The target, a TOBE domain-containing protein from Aureivirga (possibly one domain of it): MNSFQGEIVGLNSDGGLSLLDVQIHSVLFNILLIDNPETSEFLTLNRKIICMWKETEVILSKEKPNTSIENILKCTIENIAEDKILSKITLLSEIGNINAIITTKSLKAMTISRKDEVFAMINPNEIMISYD

The starting design, a 94-residue minibinder: GLKSLSQVLFVIRQIRRAGFNNVKNFHAFESSSPEEAEAARKAYEEAIKYLEKMARSYSKEKLERSLRATERMAEIDPYANEVVEVLRRILKEK

The site combines a hydrophobic patch (the target's Leu17, Leu32, Leu33, Ile34 and Met128) with several acidic residues (Asp14, Asp35, Glu38, Glu57 and Glu126). The binder meets it mainly with its first and third helices. All structures and binding effects here are computed, not measured. Each candidate is made by mutating the best binder so far, the incumbent, and is compared with it.

## Candidate 1: position 65

Leucine in place of Arg65 is predicted to boost binding greatly and is carried forward. The arginine, in the third helix, forms a salt bridge with the target's Glu38. Leucine gives up that bridge but still touches Glu38 and also covers the target's Gly15 and Gly16, while the binder's Tyr58 gains a hydrogen bond to the backbone of target Thr39. Glycines leave their backbone accessible, and covering it probably repays more than an exposed ion pair.

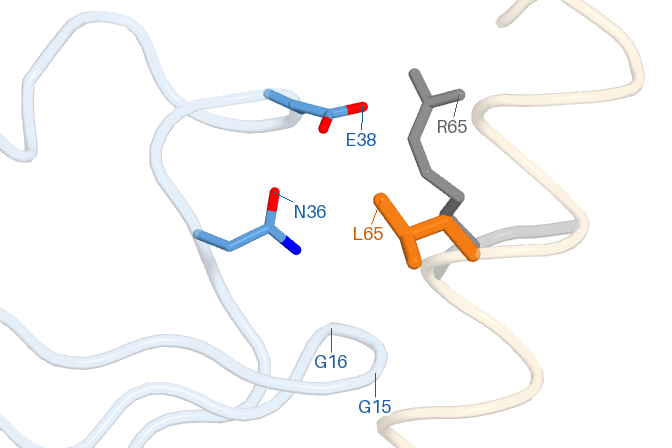
Leucine in place of Arg65 beside target Gly15, Gly16 and Glu38, with the old side chain gray, the new one orange and target residues blue. These views use one predicted model apiece and draw its polar contacts as dashes; the text goes by what most predictions agree on, which may be fewer bonds.

## Candidate 2: positions 17 and 65

With lysine in place of Arg17 and valine in place of Leu65, the modelled interaction gets weaker. Lys17, in the first helix, preserves the salt bridges to the target's Glu57 and Glu126. The shorter valine only grazes the target's glycine loop, and the binder's Tyr58 loses its hydrogen bond. Looser packing is the likelier cause, though neither mutation is tested alone.

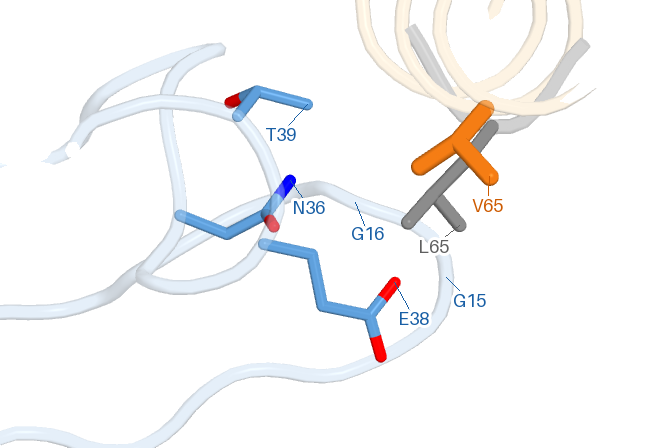
Valine in place of Leu65, with target Gly15, Gly16 and Glu38.

## Candidate 3: positions 5 and 6

Isoleucine in place of Leu5, together with asparagine in place of Ser6, ranks far lower. These residues begin the first helix and retain contact with the target's Ile34 and Leu33, respectively. However, all their hydrogen bonds to target Ile34 and Asp35 vanish, along with several contacts elsewhere. The network may depend on a close fit that the new shapes disturb.

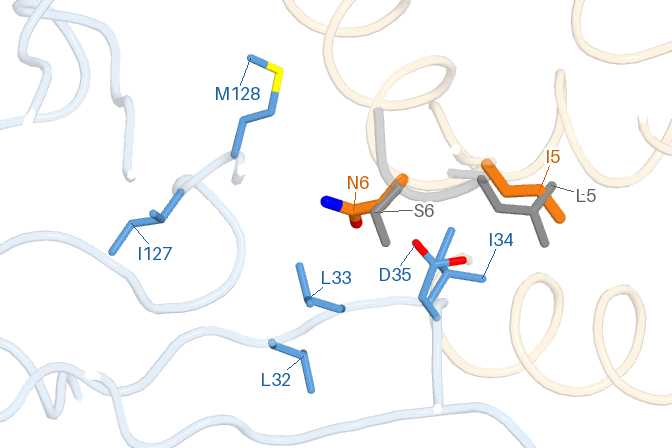
Isoleucine in place of Leu5 and asparagine in place of Ser6, with target Leu33, Ile34 and Asp35.

## Candidate 4: position 72

Lysine in place of Arg72 is predicted to diminish binding. Both side chains reach from the third helix to the target's Leu17, but only arginine forms a salt bridge and a backbone hydrogen bond with target Asp14. Charge alone appears insufficient: arginine's broad guanidinium group can serve several acceptors at once.

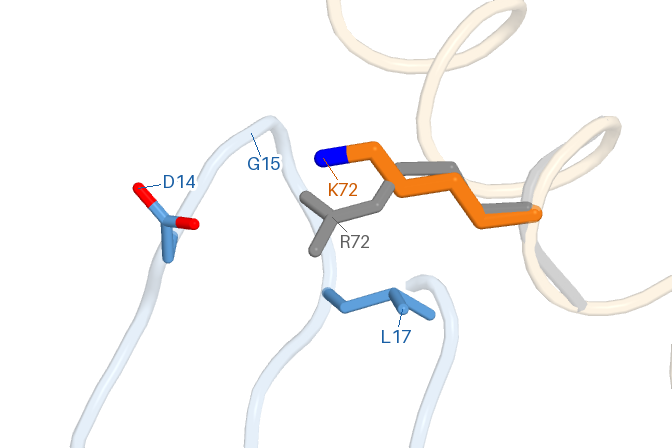
Lysine in place of Arg72, with target Asp14 and Leu17.

## Candidate 5: positions 5 and 17

The modelled interaction gets much weaker with threonine in place of Leu5 and lysine in place of Arg17. No reliable bound arrangement emerges, so the new contacts are unknown. Since Lys17 keeps its salt bridges in candidate 2, suspicion falls on threonine, which offers the target's Ile34 less hydrophobic surface than leucine does.

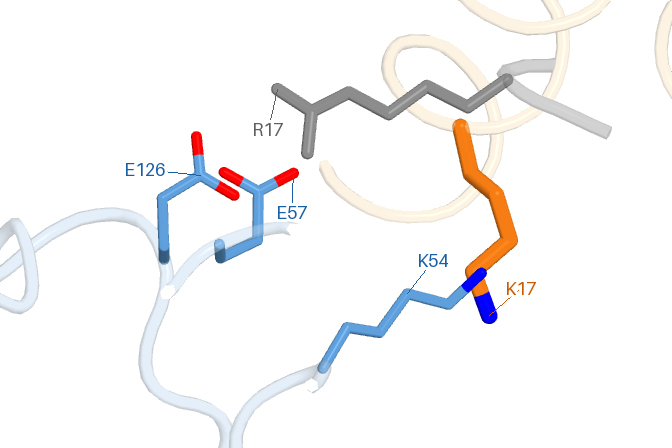
Lysine in place of Arg17, with target Glu57 and Glu126.

## Candidate 6: position 27

Glycine in place of His27 leaves predicted binding about the same, and the incumbent stays. Neither residue makes lasting contact with the target from this loop, so the interface has little to lose.

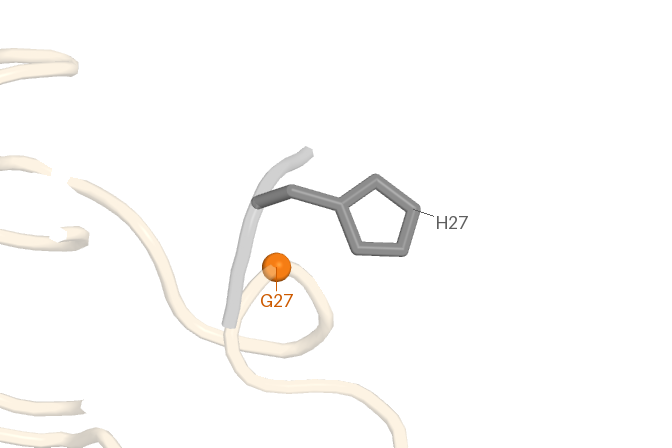
Glycine in place of His27, with the old binder laid onto the new pose and no target residue close enough to draw.

## Candidate 7: positions 9 and 76

A candidate with isoleucine in place of Leu9 and arginine in place of Ile76 ranks far lower. In the incumbent, Leu9 rests against the target's Ile34, and Ile76, in the third helix, against its Asn125. The mutant cannot be placed with confidence. Either altered branching or a long, charged side chain could upset this packing.

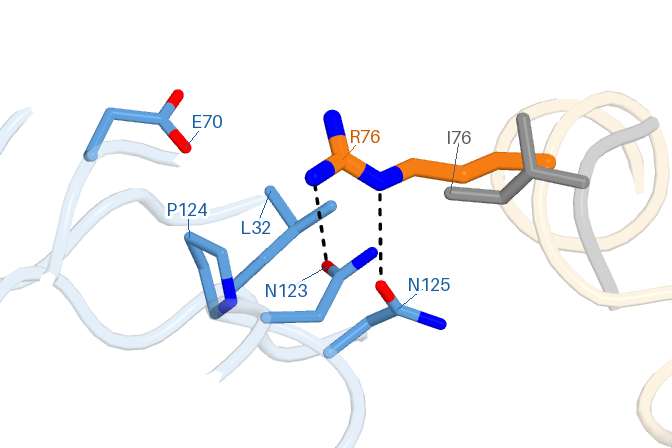
Arginine in place of Ile76, with target Leu32, Pro124 and Asn125.

## Candidate 8: positions 58 and 69

Phenylalanine in place of Tyr58, combined with isoleucine in place of Ala69, is predicted to diminish binding sharply. The binding geometry becomes uncertain. Phenylalanine lacks the hydroxyl with which the loop tyrosine can bond to target Thr39. Ala69, in the third helix, nestles against the target's Gly16, Leu17 and Ile34, where a larger residue may not fit.

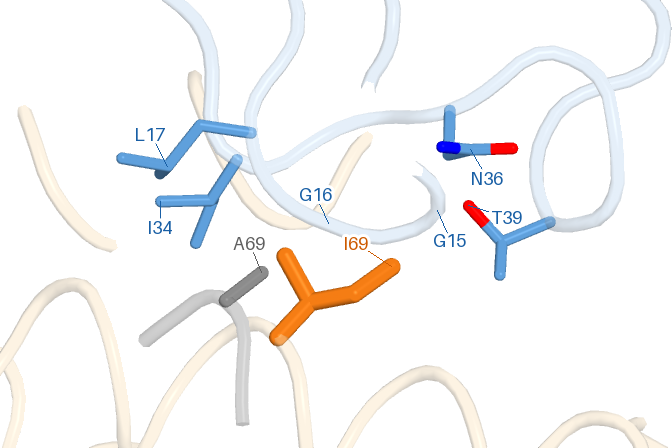
Isoleucine in place of Ala69, with target Gly16, Leu17 and Ile34.

## Candidate 9: positions 4 and 6

With histidine in place of Ser4 and valine in place of Ser6, the modelled interaction gets far weaker. Both serines hydrogen-bond to the target's Asp35, Ser4 from the loop before the first helix. The candidate has no dependable pose, but valine cannot replace a hydroxyl and histidine is much bulkier, so either could disrupt the network.

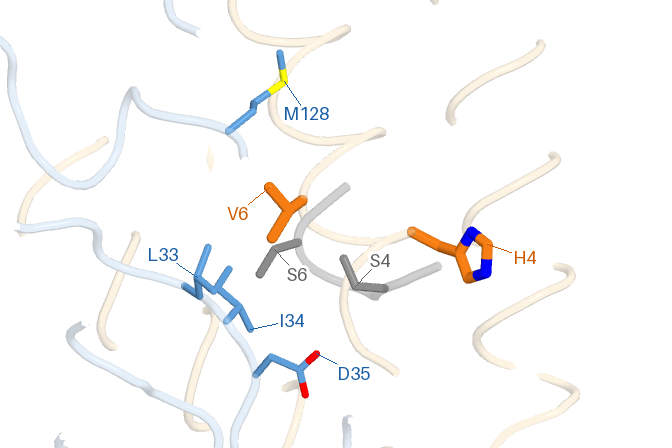
Histidine in place of Ser4 and valine in place of Ser6, with target Leu33, Ile34 and Asp35.

## Candidate 10: positions 4 and 76

Asparagine in place of Ser4 and threonine in place of Ile76 together rank much lower. Asn4 still touches the target's Asp35 but hydrogen-bonds to its Tyr131 instead. The smaller Thr76 scarcely reaches target Asn125, and the binder's Tyr58 loses its bond. The new hydrogen bond apparently cannot offset these losses.

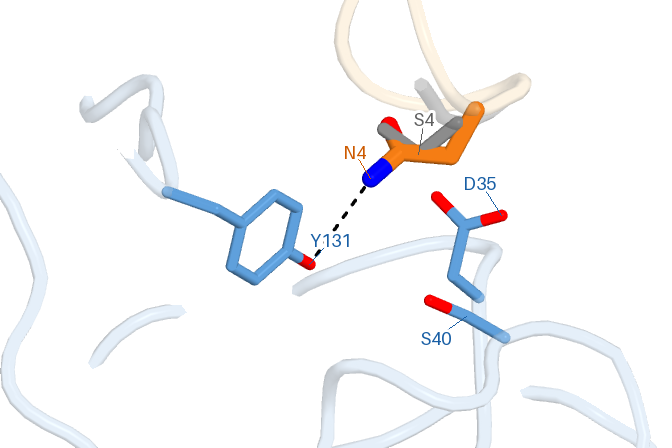
Asparagine in place of Ser4, with target Asp35 and Tyr131.

## Candidate 11: positions 5 and 17

Histidine in place of Leu5, with tyrosine in place of Arg17, is predicted to diminish binding greatly. No trustworthy pose is found. Histidine is a more polar partner for the target's Ile34, and neutral tyrosine cannot form salt bridges with its Glu57 and Glu126. Either may contribute.

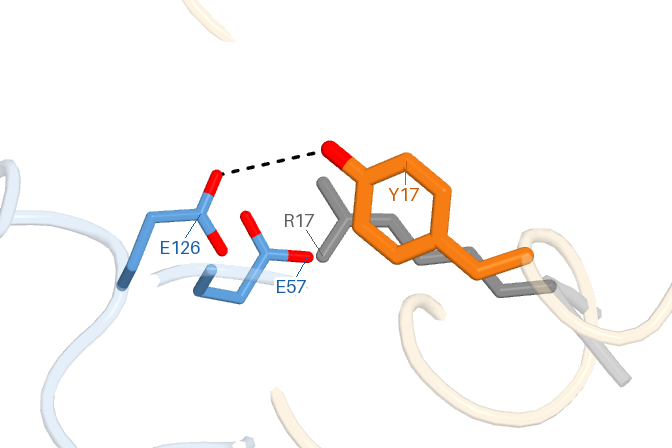
Tyrosine in place of Arg17, with target Glu57 and Glu126.

## Candidate 12: positions 14 and 65

Glutamate in place of Gln14 and phenylalanine in place of Leu65 make the modelled interaction much weaker. Glu14, in the first helix, turns a contact with the target's Lys54 into a salt bridge but brings negative charge near target Glu126. Phe65 still covers the glycine loop, yet the binder's Ala69 loses touch with target Leu17. Repulsion, a bulky ring propping the third helix away, or both could be responsible.

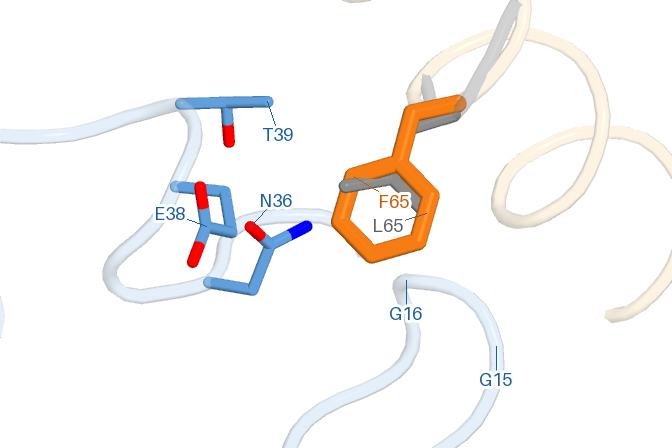
Phenylalanine in place of Leu65, with target Gly15, Gly16, Asn36 and Glu38.

## Candidate 13: positions 3 and 5

Glutamine in place of Lys3, paired with methionine in place of Leu5, ranks higher and becomes the incumbent. In the opening loop, Lys3 touches the target's Phe42 and Tyr131 and forms a salt bridge with its Asp132. Gln3 keeps only the Tyr131 contact but adds a hydrogen bond to that residue's backbone. Flexible Met5 preserves leucine's contact with target Ile34 and its backbone bond to Asp35. The gain could come from either mutation.

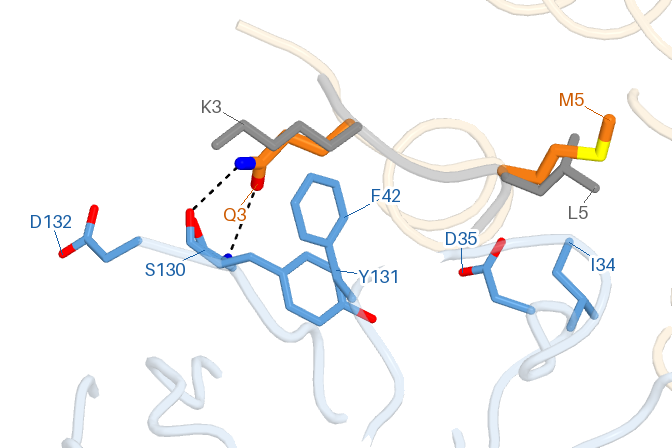
Glutamine in place of Lys3 and methionine in place of Leu5, with target Ile34, Asp35, Tyr131 and Asp132.

## Candidate 14: positions 3 and 69

Arginine in place of Gln3 and leucine in place of Ala69 are predicted to diminish binding severely. The pose is too uncertain to show whether the bond to target Tyr131 survives. As in candidate 8, enlarging Ala69 accompanies a large drop, suggesting crowding against the target's Gly16, Leu17 and Ile34, although both cases include a second mutation.

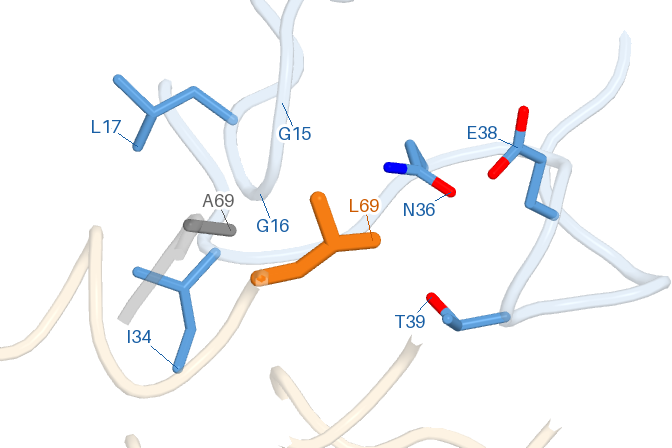
Leucine in place of Ala69, with target Gly16, Leu17 and Ile34.

## Candidate 15: position 30

With glycine in place of Glu30, the candidate ranks about level with the incumbent and is not kept. This loop position has no persistent target contact before or after, which probably explains the indifference.

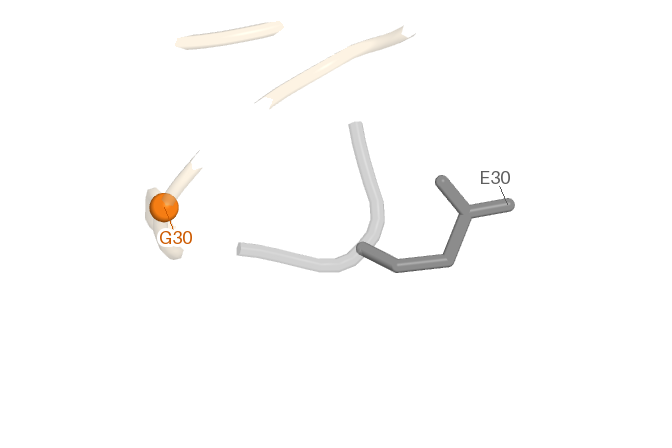
Glycine in place of Glu30, with the old binder laid onto the new pose and no target residue within drawing range.

## Candidate 16: positions 5 and 17

The modelled interaction gets weaker with phenylalanine in place of both Met5 and Arg17. Phe5 maintains methionine's contacts, whereas Phe17 trades two salt bridges for contact with the target's Lys54 and Thr56. The binder's Met73 gains target Leu33, but Leu9 and Tyr58 lose packing. Leaving the target's Glu57 and Glu126 without this positive partner plausibly contributes.

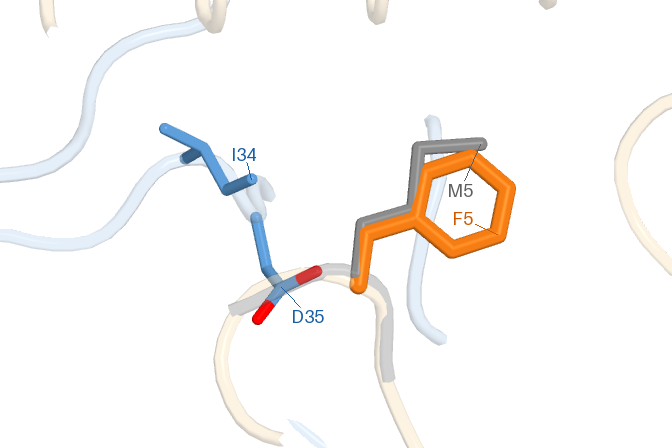
Phenylalanine in place of Met5, with target Ile34 and Asp35.

## Candidate 17: positions 39 and 66

Glutamate in place of Ala39, along with glutamine in place of Ser66, is predicted to boost binding, and both are carried forward. Position 39, in the second helix, has no steady target contact either way. In the third helix, Ser66 only brushes target Thr39, while the longer glutamine hydrogen-bonds to the backbone of target Ile34. That bond is the likelier source of the gain, though it is not isolated. The binder's Tyr58 loses its contacts with target Thr39, so these seem dispensable.

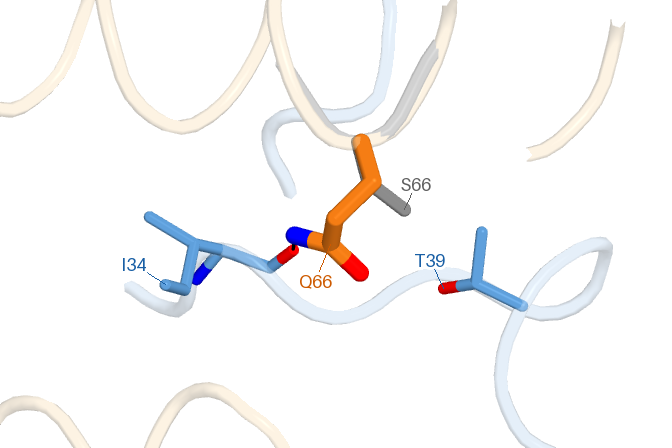
Glutamine in place of Ser66, with target Ile34 and Thr39.

## Candidate 18: positions 54 and 56

Lysine in place of both Met54 and Arg56 leaves the modelled interaction essentially unchanged, and the incumbent remains. Neither second-helix position engages the target consistently, before or after mutation.

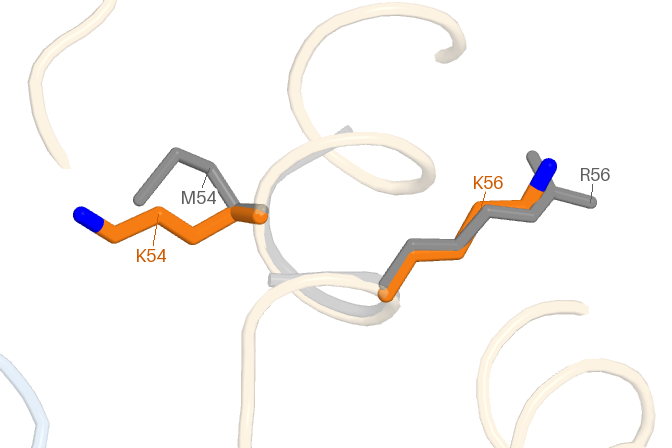
Lysine in place of Met54 and Arg56, with no target residue near enough to draw.

## Candidate 19: positions 6 and 65

Tryptophan in place of Ser6, with lysine in place of Leu65, ranks far lower. No convincing complex is obtained. Tryptophan is probably too large for serine's niche beside the target's Leu33, Ile34 and Asp35. Lysine restores a positive charge where candidate 1 favors leucine, so both mutations are suspect.

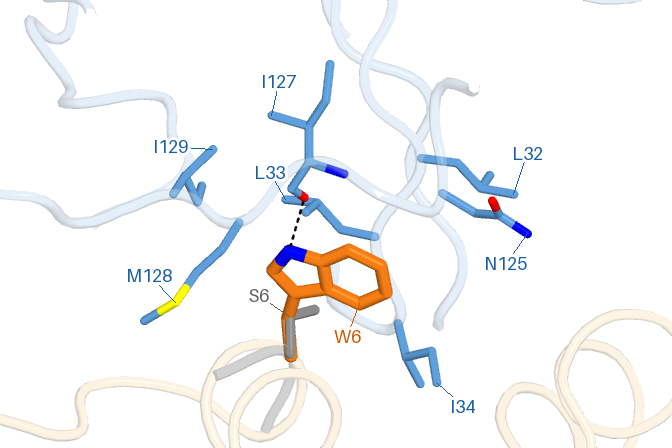
Tryptophan in place of Ser6, with target Leu33, Ile34 and Met128.

## The final design

Candidate 17 is the best overall, ranking far higher than the start with a confidently predicted interface. It carries the mutations to Gln3, Met5, Glu39, Leu65 and Gln66.

Its sequence: GLQSMSQVLFVIRQIRRAGFNNVKNFHAFESSSPEEAEEARKAYEEAIKYLEKMARSYSKEKLELQLRATERMAEIDPYANEVVEVLRRILKEK

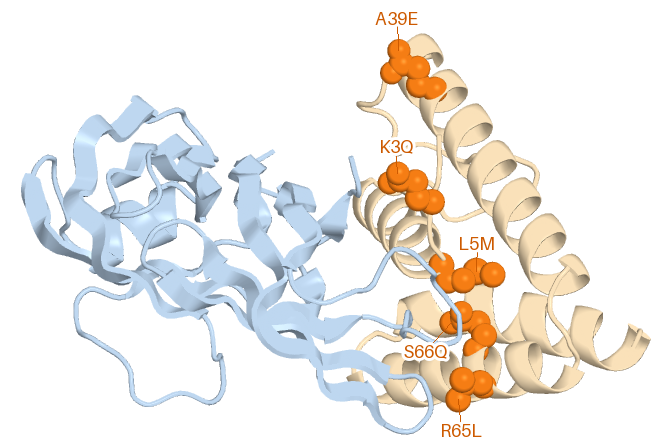
The final complex, with the target pale blue, the binder pale orange and side chains that differ from the start as orange spheres.

## What the target asks of a binder

The predictions favor small hydroxyl side chains at binder positions 4 and 6, bonded to the target's Asp35, and glutamines at 3 and 66 that reach the backbone of target Tyr131 and Ile34. Hydrophobic Met5, Leu9, Phe10 and Met73 cover the target's nonpolar patch, with Ile76 against its Asn125. Over the target's glycine loop, the favored pairing is leucine at 65 and a small alanine at 69.

Positive charge suits the acidic surroundings: Arg72 for the target's Asp14, and Arg13 and Arg17 for its Glu126, with Arg17 also reaching Glu57. The predictions argue against shortening Arg72 to lysine and, more tentatively because the mutations come in pairs, against added bulk at 6 or 69, polar or beta-branched residues at 5, and negative charge at 14. Binder positions 27, 30, 54 and 56 tolerate the mutations tried but offer no predicted gain.